# Editing a nanobody against a Saccharibacteria zinc protease

The target is an ATP-dependent zinc protease from Candidatus Saccharibacteria bacterium, possibly just one domain of it.

Target sequence: MTQYQIIIGRNEELEFVDVAKNIPAKIDTGAYRSSVHCQSIDVVKKNGKDVLVVTLFGHPCAPETQEVTFKKFERVSVTNSFGKKERRYAVMMRVKLGSKIFTTPFTLADRSNTLMPVLIGRTFLQGRFMVDVAKSHLGQKRLDLRTRFGNRLGVKEEDYEK

Starting nanobody, numbered sequentially rather than by an antibody scheme: QVQLVESGGGLVQSGDSLRLSCTASGRGVRVTNGGWYRQAPGKRRELVADISAGGSTNYADSVKGRFTISRDNTKDTVYLQMNSLKPEDTAVYYCNADILGNPLTYWGKGTQVTVSS

All structures and outcomes here are computed predictions, and none has been checked by experiment.

## CDR3 beside the target's Asp18 and Val68

Q: What does the binder edit Tyr106→Asn do? This CDR3 tyrosine packs against the target's Gln66 and Val68 and hydrogen-bonds to its Asp18 backbone.

A: The design ranks worse, so the starting nanobody remains the parent. No reliable pose emerges, perhaps because asparagine cannot cover the surface the ring did.

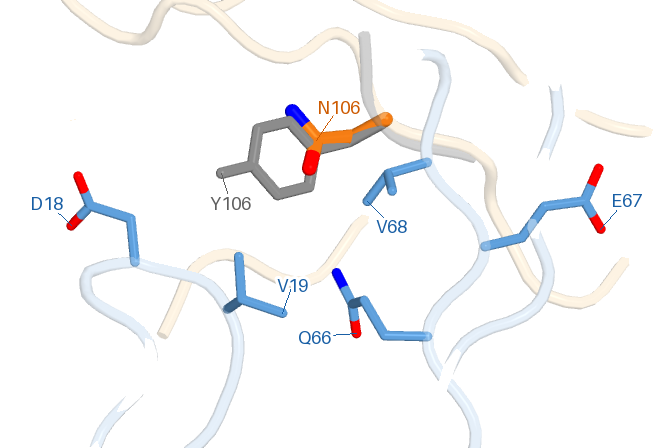
Tyr106→Asn overlaid on the parent's pose near Asp18, Gln66 and Val68, with the old side chain gray, the new one orange and target residues blue. Only one of the repeated predictions is pictured each time, with dashes for its possible hydrogen bonds; a bond that most other predictions lack is treated as absent in the text.

Q: How about Asn102→Arg + Pro103→Glu? In CDR3, Asn102 grazes the target's Asp18, and Pro103 brushes its Thr69 and Lys71.

A: The modelled interaction gets much stronger, and this becomes the parent. Arg102 packs and forms a salt bridge with Asp18, while Glu103 just reaches Lys71. The binder's Val2 now packs on Asp18, and Tyr106 loses its hydrogen bond. Charge pairing or a loop freed from proline could explain the gain.

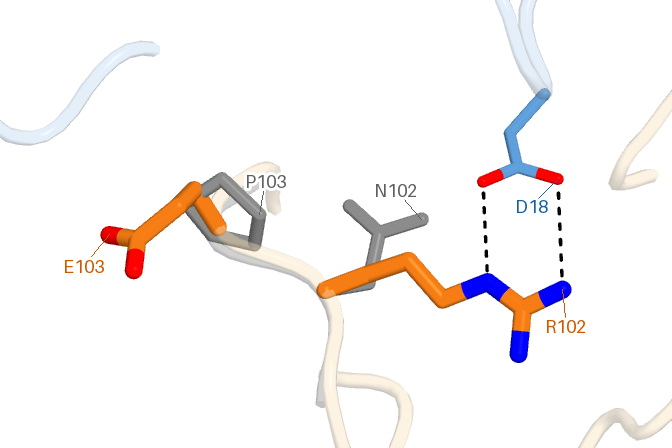
Asn102→Arg + Pro103→Glu beside target Asp18.

Q: What follows from Arg102→Lys + Thr105→Ile? Arg102 pairs with Asp18, while CDR3's Thr105 packs on target Thr69 and bonds to it backbone to backbone.

A: This is a far poorer predicted binder, with no settled placement. Lysine keeps the charge and isoleucine the branching, but together those similarities fall short.

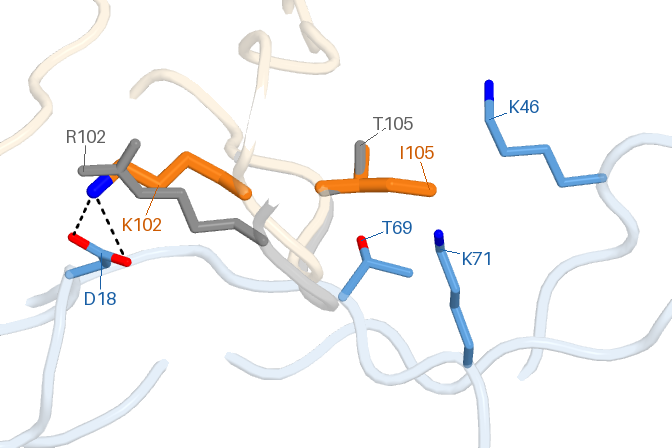
Arg102→Lys + Thr105→Ile near target Asp18, Thr69 and Lys71.

Q: Does Tyr106→Arg suit a site where the parent's ring rests on target Asp18 and Val68?

A: The calculation strongly disfavors it, and the pose becomes uncertain. Arginine could pair with aspartate, but it is probably a poor cover for the greasy valine.

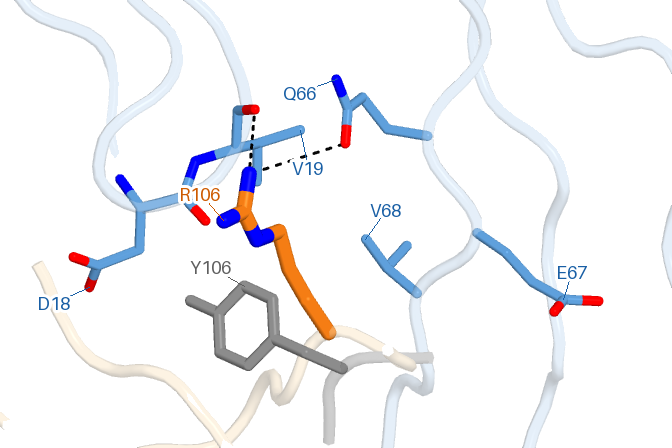
Tyr106→Arg near target Asp18, Val19 and Val68.

## CDR3 along the target's Val68 to Lys71

Q: What happens with Asp98→Trp + Tyr106→Arg? CDR3's Asp98 forms a salt bridge with target Lys71, and Tyr106 lies against Asp18 and Val68.

A: It ranks far worse and cannot be placed confidently. Arg106 does that alone, so little is learned about the tryptophan.

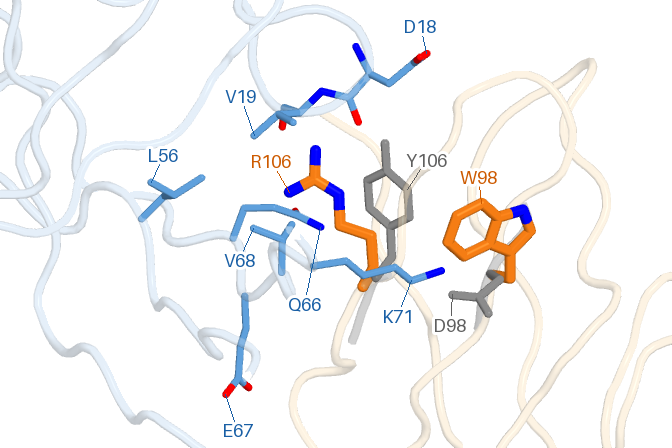
Asp98→Trp + Tyr106→Arg overlaid on the parent's pose near target Asp18, Val68 and Lys71.

Q: And smaller residues at the same Lys71 and Asp18/Val68 contacts, Asp98→Ala + Tyr106→Asn?

A: Predicted binding weakens sharply, with no dependable pose. Losing both a charge and a ring may be responsible, though their shares are unknown.

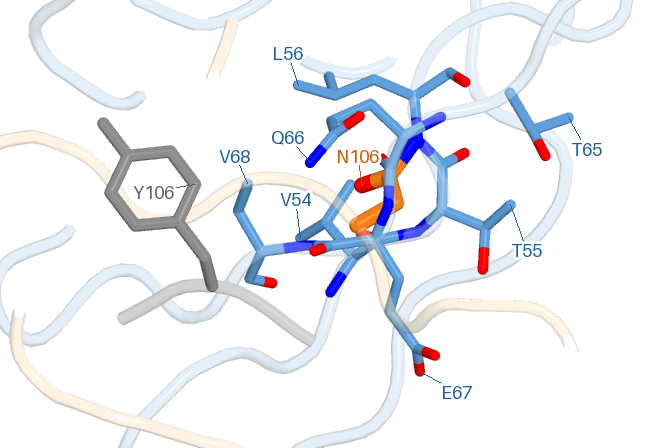
Tyr106→Asn overlaid on the parent's pose near target Gln66, Glu67 and Val68.

Q: How does Leu104→Tyr fare? This CDR3 leucine nestles against the target's Val68 and Phe70.

A: It is heavily disfavored by the calculation, and no clear docking results. This hydrophobic patch may not accommodate a longer, rigid side chain with a polar tip.

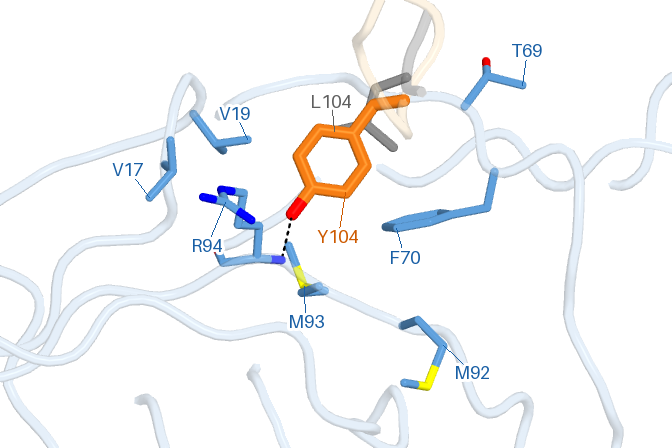
Leu104→Tyr near target Val19, Phe70 and Met92.

Q: What about Leu104→Asn + Thr105→Asn, replacing the residues that sit on target Val68, Phe70 and Thr69?

A: The modelled interaction gets much weaker, and the binding mode is unresolved. An amide likely suits the hydrophobic patch poorly, but either edit could be responsible.

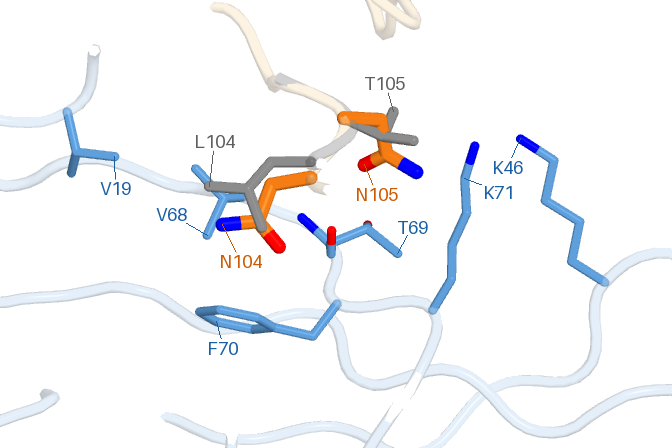
Leu104→Asn + Thr105→Asn overlaid on the parent's pose along target Val68, Thr69 and Phe70.

Q: What does Thr105→Asn do alone, at the residue paired with target Thr69?

A: It is enough to rank far worse and leave the pose in doubt. Threonine favors an extended backbone more than asparagine does, which may support pairing with the target's strand.

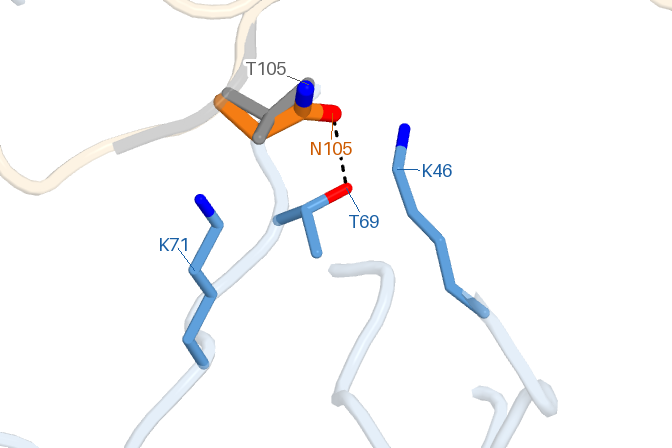
Thr105→Asn near target Lys46, Thr69 and Lys71.

Q: Where does Arg102→Asn + Thr105→His lead? The old residues contact the target's Asp18 and Thr69, respectively.

A: To a much poorer predicted binder without a trustworthy pose. Asparagine cannot form the salt bridge and histidine may disturb the strand pairing, but neither is tested alone.

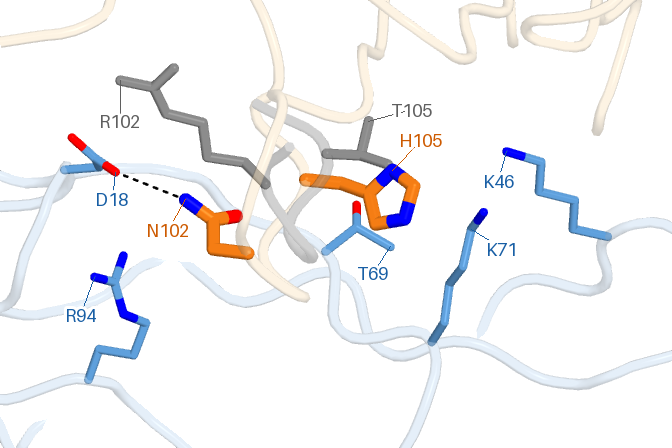
Arg102→Asn + Thr105→His near target Asp18, Thr69 and Lys71.

Q: Can ring and positive charge trade places, as in Arg102→Tyr + Tyr106→Lys? Both old residues touch target Asp18, and Tyr106 also meets Val68.

A: The swap is predicted to weaken binding greatly, and its placement is unclear. Lysine may share arginine's mismatch at 106.

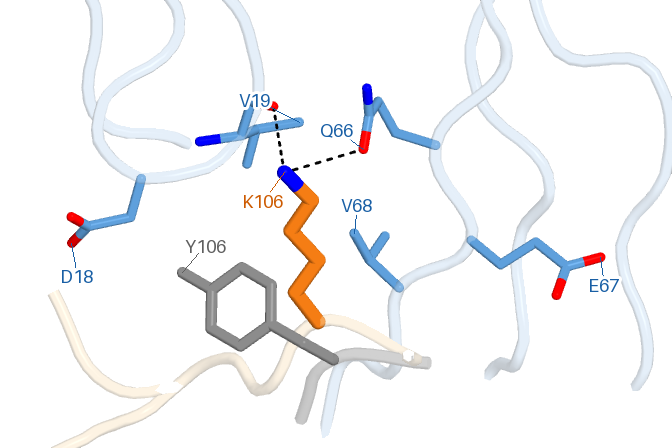
Tyr106→Lys near target Asp18, Val19 and Val68.

Q: What comes of Asp98→Trp + Leu104→Trp, at the contacts with target Lys71 and with Val68 and Phe70?

A: The design ranks far below the parent and yields no convincing complex. The bulky rings may crowd the interface, and the acidic partner for Lys71 is gone.

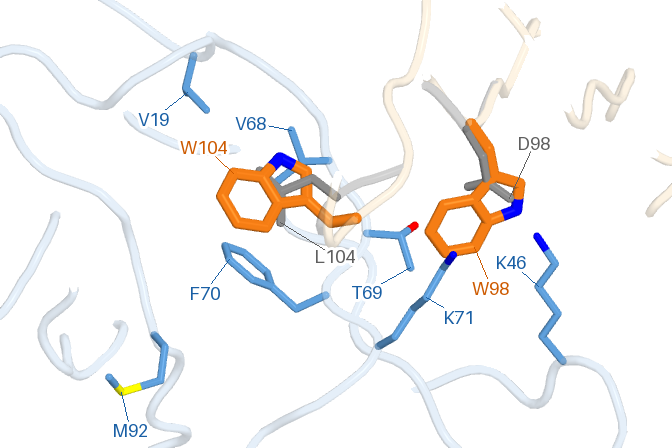
Asp98→Trp + Leu104→Trp overlaid on the parent's pose near target Val68, Phe70 and Lys71.

Q: How does Arg102→Met + Glu103→Arg compare? Arg102 pairs with target Asp18, and Glu103 only skims Lys71.

A: The calculation disfavors it by a wide margin, leaving the pose undetermined. A positive charge at 103 might repel Lys71, though the methionine could also matter.

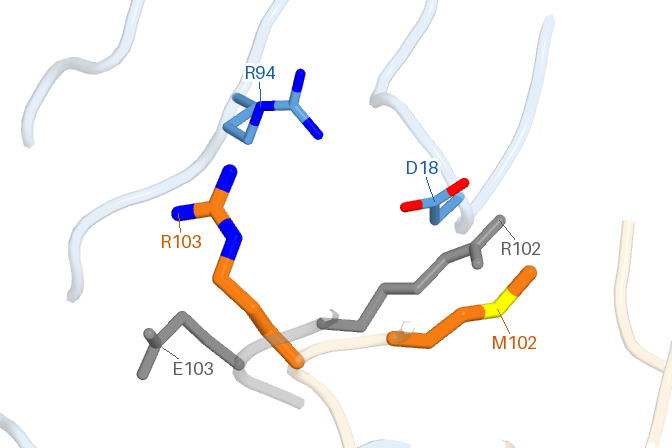
Arg102→Met + Glu103→Arg near target Asp18 and Arg94.

## CDR1 and the CDR3 contacts with Asp18 and Lys71

Q: What is the effect of Val29→Leu + Asp98→Ala? Val29, in CDR1, has no lasting target contact, while Asp98 pairs with Lys71.

A: The modelled interaction gets far weaker. Neither new residue holds on to the target, and Thr105 stops packing on Thr69. The lost salt bridge is the likelier cause, although Leu29 could act indirectly.

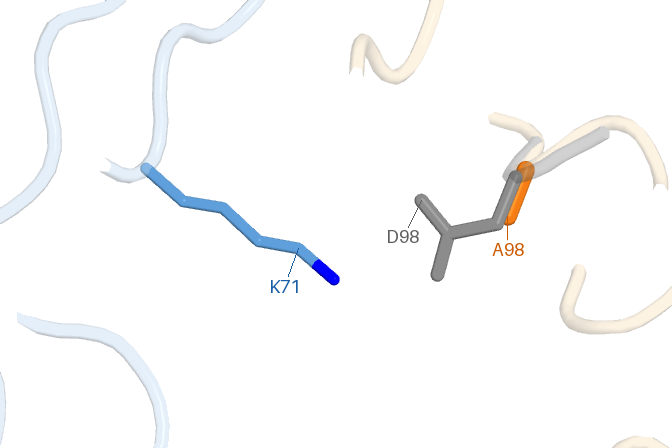
Asp98→Ala beside target Lys71.

Q: And Glu103→Leu + Tyr106→Arg, changing a light touch on target Lys71 and the ring on Asp18 and Val68?

A: It ranks much worse, with no firm pose. Leucine does not offset Arg106, and its own effect stays hidden.

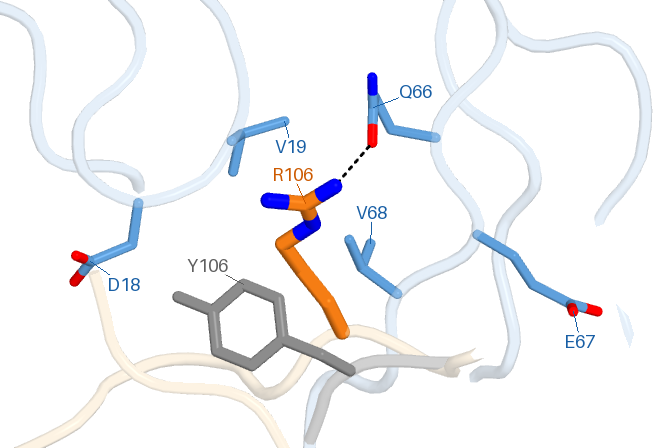
Tyr106→Arg near target Asp18, Gln66 and Val68.

Q: What about Tyr106→Phe, which removes the hydroxyl from the ring lying on target Asp18 and Val68?

A: It is a better predicted binder and takes over as the parent. Phe106 packs on the same residues. Tyr106 had already lost its hydrogen bond to Asp18, so dropping the hydroxyl may spare the cost of stripping water from it.

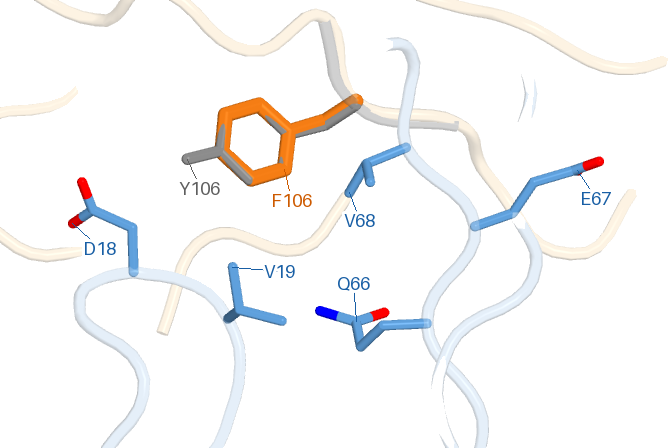
Tyr106→Phe near target Asp18, Val19 and Val68.

Q: How does Val31→Ile + Arg102→Ser fare? CDR1's Val31 makes no consistent target contact, while Arg102 packs and pairs with Asp18.

A: The calculation favors it, making it the new parent. Ile31 stays off the target, Ser102 only grazes Asp18, and Leu104 loses its packing on Val68. These contacts do not explain the gain, but they show the Asp18 salt bridge is dispensable here.

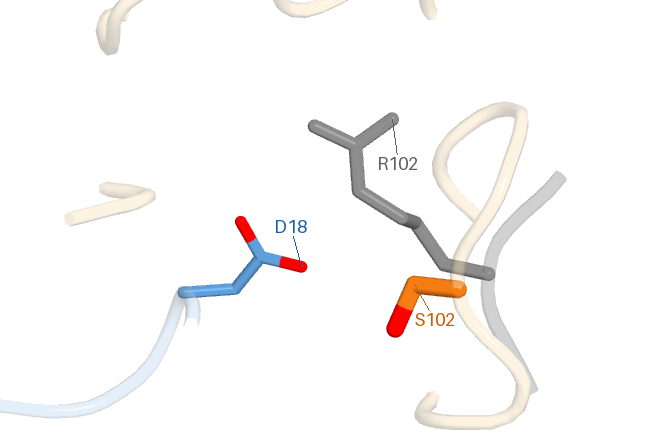
Arg102→Ser beside target Asp18.

Q: What does Glu103→Asp + Phe106→Tyr do? Glu103 brushes target Thr69 and Lys71, and Phe106 rests on Asp18 and Val68.

A: It is predicted to weaken binding greatly, so the parent stays. The contacts are essentially unchanged and offer no explanation. The hydroxyl's return may contribute, as may the shorter acid.

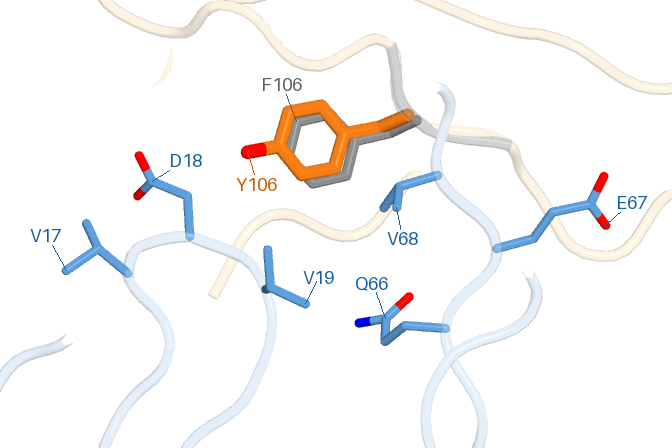
Phe106→Tyr near target Asp18, Val19 and Val68.

## What this target wants from a binder

The best design carries Val31→Ile + Asn102→Ser + Pro103→Glu + Tyr106→Phe. It ranks far better than the start, with a confidently predicted interface.

Final sequence: QVQLVESGGGLVQSGDSLRLSCTASGRGVRITNGGWYRQAPGKRRELVADISAGGSTNYADSVKGRFTISRDNTKDTVYLQMNSLKPEDTAVYYCNADILGSELTFWGKGTQVTVSS

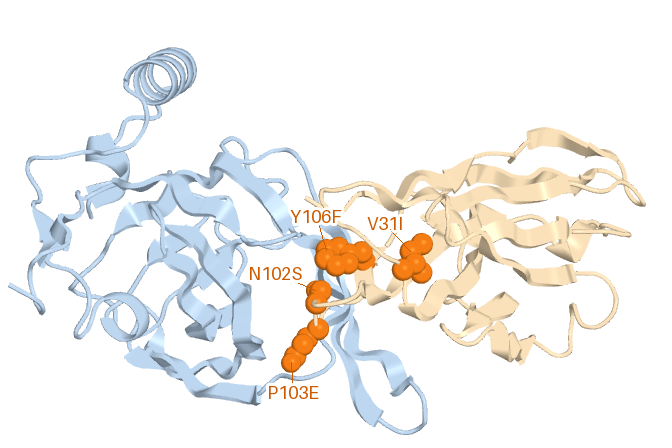
The final complex, with the target pale blue, the binder pale orange and side chains that differ from the start as orange spheres.

The predictions favor a binder that runs along the target's strand, with Thr105 and Trp107 pairing backbones with target Thr69 and Glu67. Unedited framework residues complete the interface: Gln1 meets target Val19, Val2 meets Asp18 and Gln66, Arg45 pairs with Glu67, and Lys109 bonds to Thr65. The binder's Arg27 sits near target Lys21, a possible repulsion left untested.

In CDR3, the calculation prefers an aromatic ring at 106, ideally phenylalanine, over target Asp18 and Val68. It also favors leucine at 104 against Phe70, threonine at 105 and, on evidence from combined edits, aspartate at 98 opposite Lys71. Position 102 needs no positive charge, and Glu103 accompanies every gain without being tested alone.

The edits to avoid, by these predictions, are arginine or asparagine at 106, tyrosine at 104, asparagine at 105 and, less certainly, removing the acid at 98.